# Reading an antibody interface with bacterial glutaredoxin

A tyrosine sits within the Cys-Pro-Tyr-Cys motif of bacterial glutaredoxin, the motif these proteins use for thiol-disulfide exchange. This glutaredoxin was the target for a series of antibody Fv designs, each compared with the best so far, called the reference. All structures and binding effects were computed rather than measured, and they may be mistaken.

Target sequence: MSQPEITIYSTLVCPYCVAAKNFLKSKNLEWKEIRIDLDPAEREKMMARAKRTSVPQIFVGDVHVGGYDDMMALHREGKFEPLLAGSKE

Starting Fv: VH: EVQLVQSGAEVKKPGSSVKVSCKASGYTFTWYAIHWVRQAPGQGLEWIGEIDPNDGYTKYNQKFKDRATLTVDKSTSTAYMELSSLRSEDTAVYYCARLKGYYSPDEEEVWGQGTLVTVSS VL: DIQMTQSPSSVSASVGDRVTITCKASQSILGFLAWYQQKPGKSPKLLIYKAGNLYSGVPSRFSDSGSGTDFTLTISSLQPEDFATYFCQQEDENSYTFGGGTKVEIK

Residues are numbered sequentially along each chain, without an antibody numbering scheme. Heavy-chain and light-chain residues belong to the binder.

## 1. Heavy-chain Y103H

The first design replaced heavy-chain Tyr103 in CDR-H3, whose contacts were unknown because the starting Fv could not be placed reliably. When Y103H was introduced, the predicted complex was far tighter. His103 lay against target Tyr16, and its backbone hydrogen-bonded to that of target Val55. The smaller ring probably let the loop settle close enough for this pairing. This design became the reference.

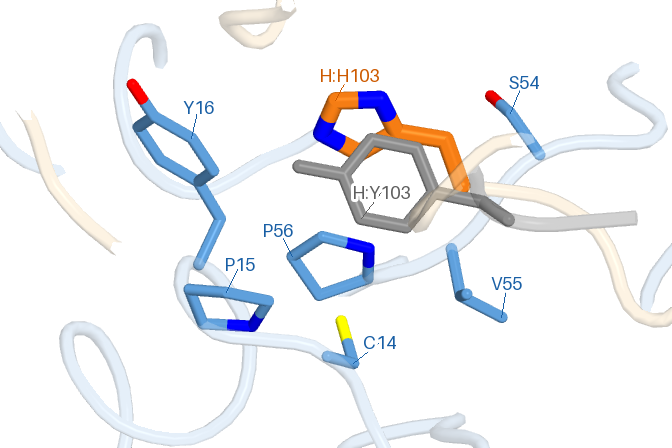
Heavy-chain Y103H near target Tyr16, Ser54 and Val55, with the old side chain gray, the new one orange and target residues blue. Throughout, dashed lines are the polar contacts of just the one model drawn; only those that persist from model to model count as bonds in the text.

## 2. Heavy-chain D55Y

Heavy-chain Asp55 in CDR-H2 touched target Lys51 and formed a salt bridge with target Arg52. The binder was modified through D55Y, and its predicted affinity fell sharply. No dependable binding arrangement emerged, suggesting that this basic loop of the target needed its acidic partner. Asp55 was kept.

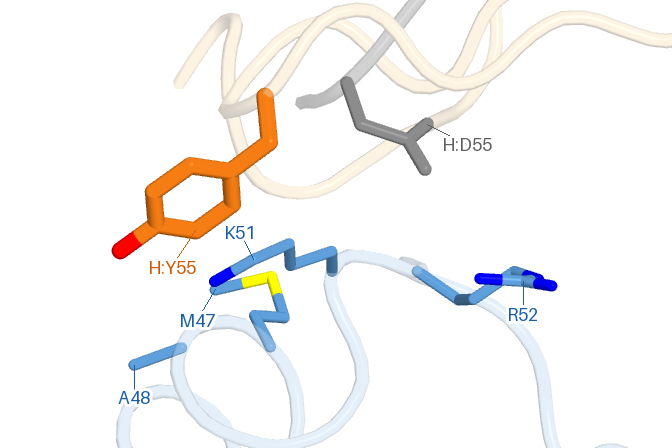
Heavy-chain D55Y beside target Met47, Lys51 and Arg52.

## 3. Heavy-chain H103Y and light-chain N94R

Heavy-chain His103 contacted target Tyr16 and Val55, while light-chain Asn94 in CDR-L3 hydrogen-bonded to target Asp69. With H103Y and N94R, the binder's modelled hold loosened greatly, and its position became uncertain. The return of the starting tyrosine could account for this, although the arginine's share was not isolated. The reference stood.

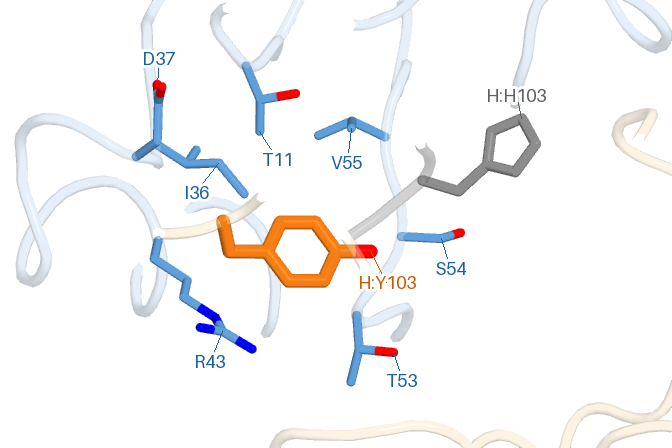
Heavy-chain H103Y, laid onto the earlier design's pose, among target Thr11, Thr53, Ser54 and Val55.

## 4. Heavy-chain Y102I

Heavy-chain Tyr102 in CDR-H3 rested on target Pro15. Calculations indicated that Y102I disfavored complex formation. Ile102 touched target Pro15 and Tyr16, and light-chain Phe32 also reached that proline, so the contacts alone did not explain the decline. A flat ring may suit this surface better than a branched side chain. Tyr102 stayed.

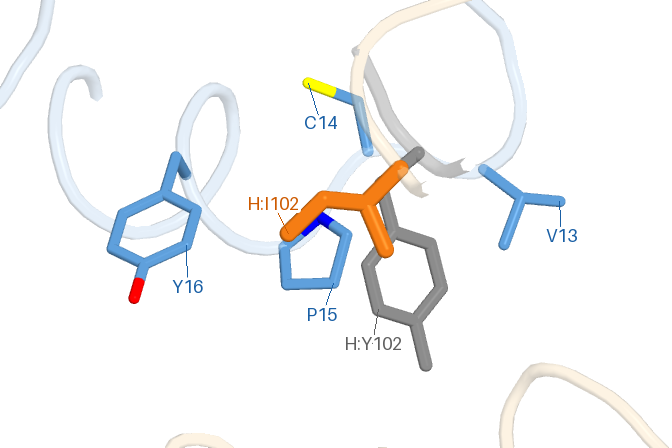
Heavy-chain Y102I beside target Val13, Cys14, Pro15 and Tyr16.

## 5. Light-chain D92G

Light-chain Asp92 in CDR-L3 packed against target Tyr16. When D92G was introduced, the computed complex was tighter. Gly92 only grazed that tyrosine, but hydrogen bonds appeared from the heavy-chain Tyr102 backbone to target Thr11 and from heavy-chain Ser104 to target Arg43. Removing a carboxylate from beside an aromatic ring may have lowered the cost of shedding water and let the loops seat better. D92G joined the reference.

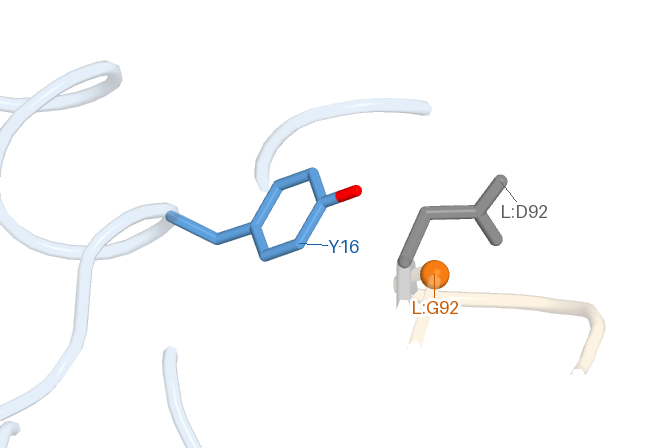
Light-chain D92G next to target Tyr16.

## 6. Heavy-chain T30M and light-chain N94W

Heavy-chain Thr30 in CDR-H1 brushed target Met47 and Thr53, and light-chain Asn94 hydrogen-bonded to target Asp69. After modification through T30M and N94W, predicted affinity dropped steeply. Met30 remained peripheral, Trp94 leaned on Asp69 without the hydrogen bond, and heavy-chain Ser104 lost its bond to target Arg43. Added bulk may have shifted the interface, but neither substitution could be singled out. Both were discarded.

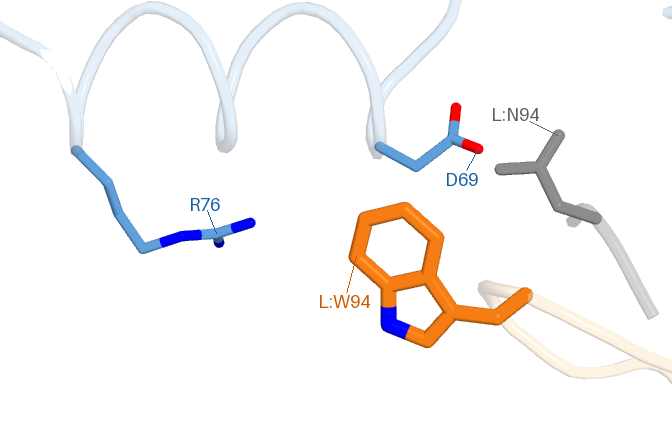
Light-chain N94W with target Asp69 and Arg76.

## 7. Heavy-chain Y57D

Heavy-chain Tyr57 in CDR-H2 lay against target Arg52. With Y57D, the binder's predicted hold loosened greatly. Heavy-chain Asp57 and Asp52 both formed salt bridges with the arginine, but heavy-chain Asp55 lost its own, and heavy-chain Lys59 brought a positive charge close. The arginine seemed better served by an aromatic neighbor than by another competing acid. The reference was unchanged.

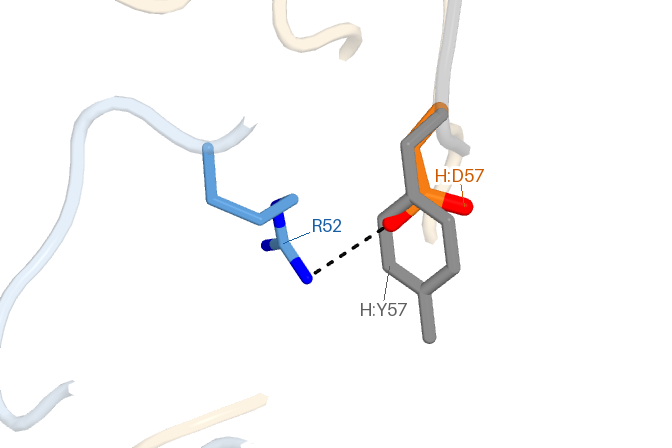
Heavy-chain Y57D beside target Arg52.

## 8. Heavy-chain S104Y and light-chain L30I

Heavy-chain Ser104 in CDR-H3 hydrogen-bonded to target Arg43, and light-chain Leu30 in CDR-L1 touched target Tyr16. Calculations indicated that S104Y with L30I favored complex formation. Tyr104 packed against target Arg43 and Thr53 and hydrogen-bonded to the latter, while Ile30 spanned target Pro15, Tyr16 and Tyr68. The light-chain Glu93 backbone also gained a bond to target Tyr16. Fuller packing at either site could explain the gain, and both substitutions were carried forward.

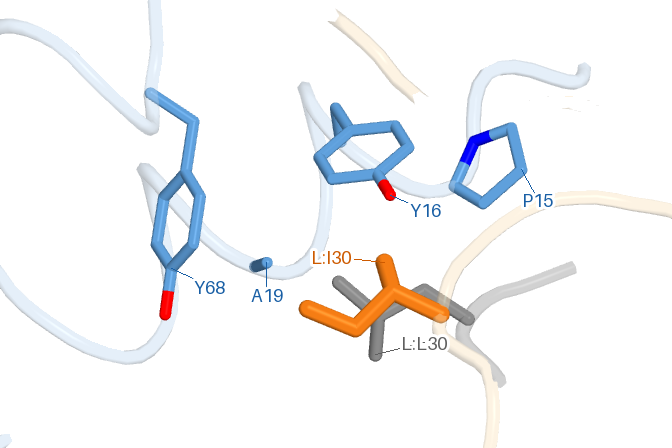
Light-chain L30I among target Pro15, Tyr16, Ala19 and Tyr68.

## 9. Heavy-chain W31Y and light-chain N53G

Heavy-chain Trp31 in CDR-H1 covered target Arg43, Glu44 and Met47, its backbone bonding to the arginine. Light-chain Asn53 in CDR-L2 had no lasting contact. When W31Y and N53G were introduced, the modelled complex was tighter. Tyr31 still packed against Arg43 and Met47 and now hydrogen-bonded to Glu44, while heavy-chain Tyr102 and Tyr104 reached target Tyr16 and Ile36, respectively. A ring bearing a hydroxyl plausibly suited this partly charged helix, though Gly53, still away from the target, may have helped indirectly. Both entered the reference.

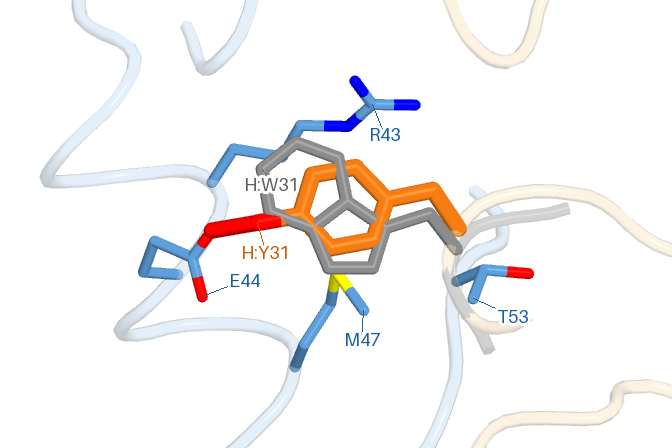
Heavy-chain W31Y beside target Arg43, Glu44 and Met47.

## 10. Heavy-chain Y57W and light-chain E93W

Heavy-chain Tyr57 flanked target Arg52. Light-chain Glu93 in CDR-L3 touched target Tyr16, Gly67, Tyr68 and Asp69, hydrogen-bonding to the backbone of the last two despite the aspartate's like charge. The binder was altered through Y57W and E93W, and its computed affinity fell sharply. Trp57 kept the arginine contact, but Trp93 lost the bonds to the target backbone, and light-chain Asn94 lost its bond to target Asp69. These polar losses offered a likely explanation, without clearing Trp57. Neither substitution was kept.

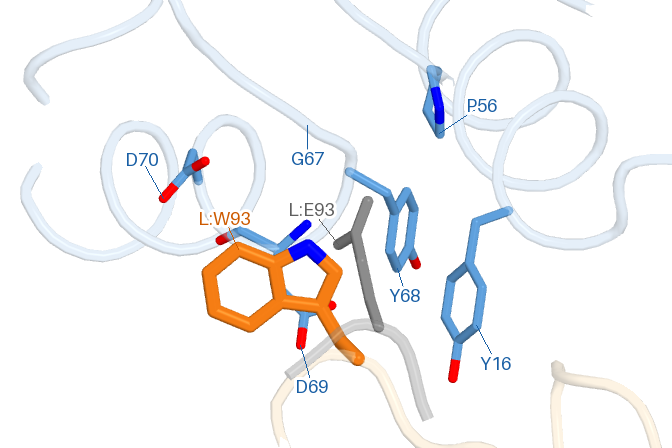
Light-chain E93W near target Tyr16, Gly67, Tyr68 and Asp69.

## 11. Heavy-chain Y31I and light-chain E93H

Heavy-chain Tyr31 engaged target Arg43, Glu44 and Met47, while light-chain Glu93 bonded to the backbone of target Tyr68 and Asp69. With Y31I and E93H, the expected hold on the target became much looser. Ile31 touched Met47 and made a backbone bond to Arg43 but lost Glu44, and His93 only skimmed target Tyr16 and Asp69. Losing side-chain hydrogen bonds at two sites probably mattered, in unknown proportions. The reference stood.

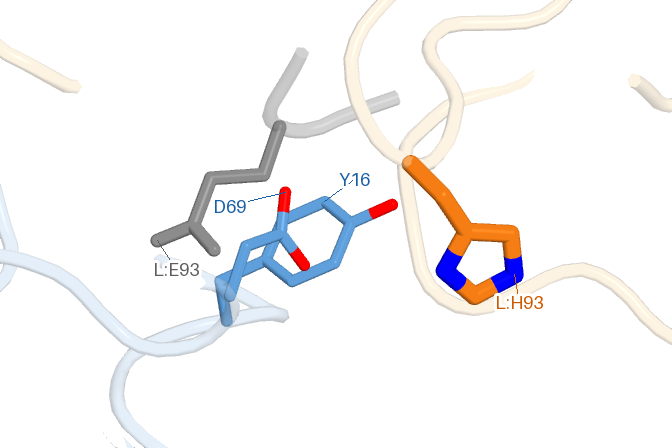
Light-chain E93H near target Tyr16 and Asp69, with the old binder laid onto the new pose.

## 12. Light-chain G31L and E93D

Light-chain Gly31 in CDR-L1 scarcely met target Pro15 and Tyr16, whereas light-chain Glu93 reached the backbone of target Tyr68 and Asp69. Calculations indicated that G31L with E93D strongly disfavored complex formation. Leu31 packed against Pro15, while Asp93 lost the bonds to the target backbone yet stayed near the negative Asp69. The shorter acid apparently kept the repulsion without the reward, although leucine's bulk may also have interfered. Both were dropped.

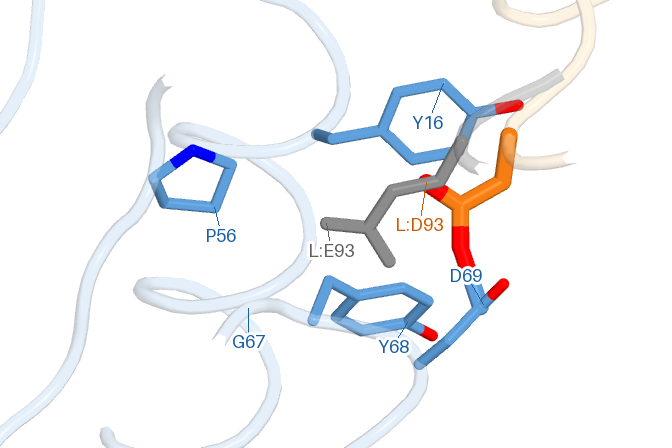
Light-chain E93D among target Tyr16, Gly67, Tyr68 and Asp69.

## 13. Heavy-chain Y102L and H103L

Heavy-chain Tyr102 covered target Cys14, Pro15, Tyr16 and Val55, with a backbone bond to target Thr11. Heavy-chain His103 touched target Ser54 and Val55 and bonded to the valine's backbone. When Y102L and H103L were introduced, the predicted complex was far weaker. Leu102 touched only Ser54 and Val55, and Leu103 made no persistent contact. Hydrophobicity alone seemed unable to replace the shape and polarity of these rings, which both stayed.

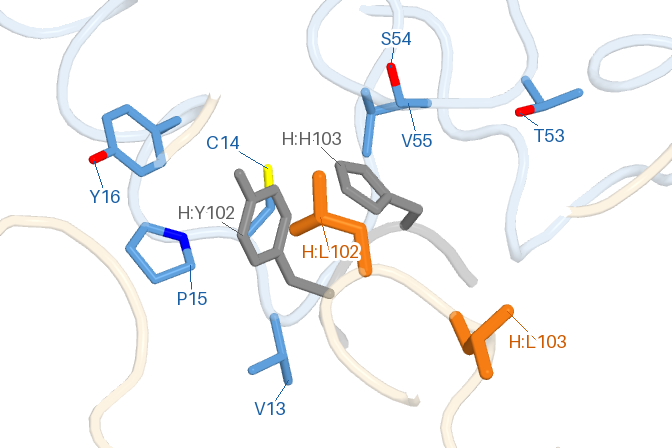
Heavy-chain Y102L and H103L near target Cys14, Pro15, Tyr16, Ser54 and Val55.

## 14. Heavy-chain N54M and H103I

Heavy-chain Asn54 in CDR-H2 hydrogen-bonded to the backbone of target Met47 and Lys51, as heavy-chain His103 did to that of target Val55. Modified through N54M and H103I, the binder declined in predicted affinity. Met54 spread over target Met47, Lys51, Arg52 and Thr53, and Ile103 still touched target Ser54 and Val55, but the hydrogen bonds were gone. Packing probably failed to repay their loss at one or both sites. The reference was retained.

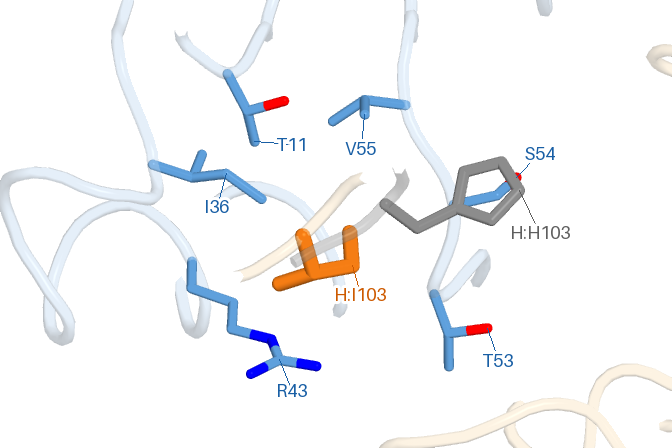
Heavy-chain H103I beside target Thr53, Ser54 and Val55.

## 15. Light-chain N94K

Light-chain Asn94 hydrogen-bonded to target Asp69. With N94K, the binder's modelled hold was essentially unchanged. Lys94 made only glancing contact with the aspartate and formed no salt bridge. The hydrogen bond may have been worth little, or loose charge attraction may have replaced it. The reference kept Asn94.

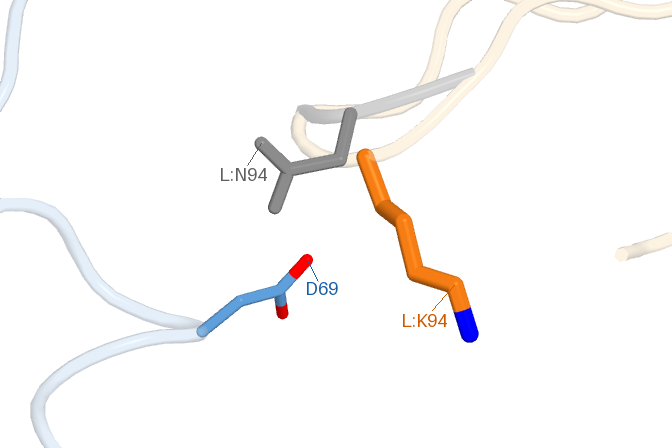
Light-chain N94K next to target Asp69.

## 16. Light-chain E93W

Light-chain Glu93, bonded to the backbone of target Tyr68 and Asp69, was now replaced alone. Calculations indicated that E93W disfavored complex formation. Trp93 kept its own backbone bond to target Tyr16 and reached target Pro56 and Val55, but lost the glutamate's side-chain bonds. A carboxylate likely suited this spot because backbone NH groups lie exposed where a helix begins. The milder decline than in design 10 suggested that heavy-chain Y57W had added a cost there. Glu93 stayed.

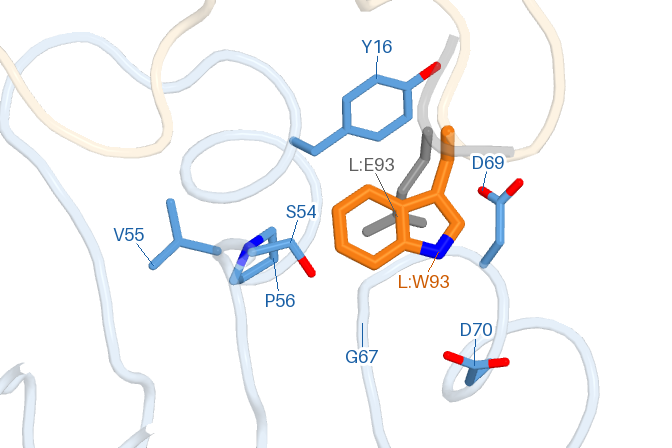
Light-chain E93W among target Tyr16, Val55, Pro56, Gly67 and Asp69.

## The best design and what the target favors

Design 9 was the overall best, with predicted binding far better than that of the start. It carried heavy-chain W31Y, Y103H and S104Y, and light-chain L30I, N53G and D92G.

Final Fv: VH: EVQLVQSGAEVKKPGSSVKVSCKASGYTFTYYAIHWVRQAPGQGLEWIGEIDPNDGYTKYNQKFKDRATLTVDKSTSTAYMELSSLRSEDTAVYYCARLKGYHYPDEEEVWGQGTLVTVSS VL: DIQMTQSPSSVSASVGDRVTITCKASQSIIGFLAWYQQKPGKSPKLLIYKAGGLYSGVPSRFSDSGSGTDFTLTISSLQPEDFATYFCQQEGENSYTFGGGTKVEIK

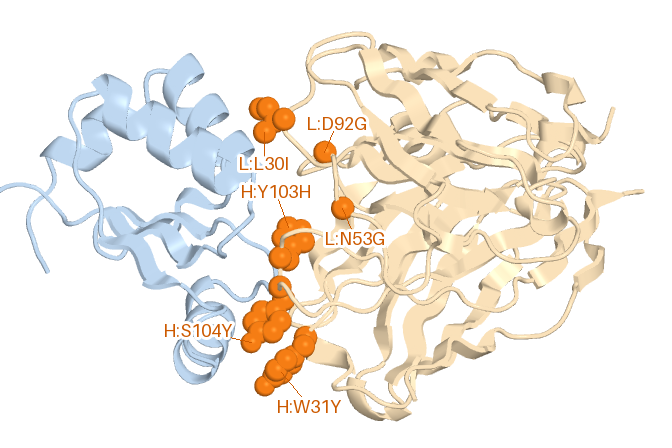
The whole final complex, with the target pale blue, the binder pale orange and side chains that differ from the start as orange spheres.

At the center of the interface, the predictions favored heavy-chain Tyr102 over the target's Cys14 to Tyr16 stretch and a compact, polar histidine at heavy-chain 103 against the target Val55 backbone. Around target Arg52, they favored an acid at heavy-chain 55 and tyrosine at 57. In the light chain, they favored glycine at 92 and a glutamate at 93, long enough to reach the backbone of target Tyr68 and Asp69. Light-chain 94 tolerated lysine.

Other preferences rested on paired substitutions and were less certain. These were heavy-chain tyrosines at 31 and 104 around target Arg43, heavy-chain Asn54 bonded to the target backbone, and light-chain Ile30 against target Pro15, Tyr16 and Tyr68.

The predictions argued against tyrosine at heavy-chain 103, aliphatic replacements for heavy-chain Tyr102, another acid beside target Arg52, and trading hydrogen bonds to the target backbone for hydrophobic bulk.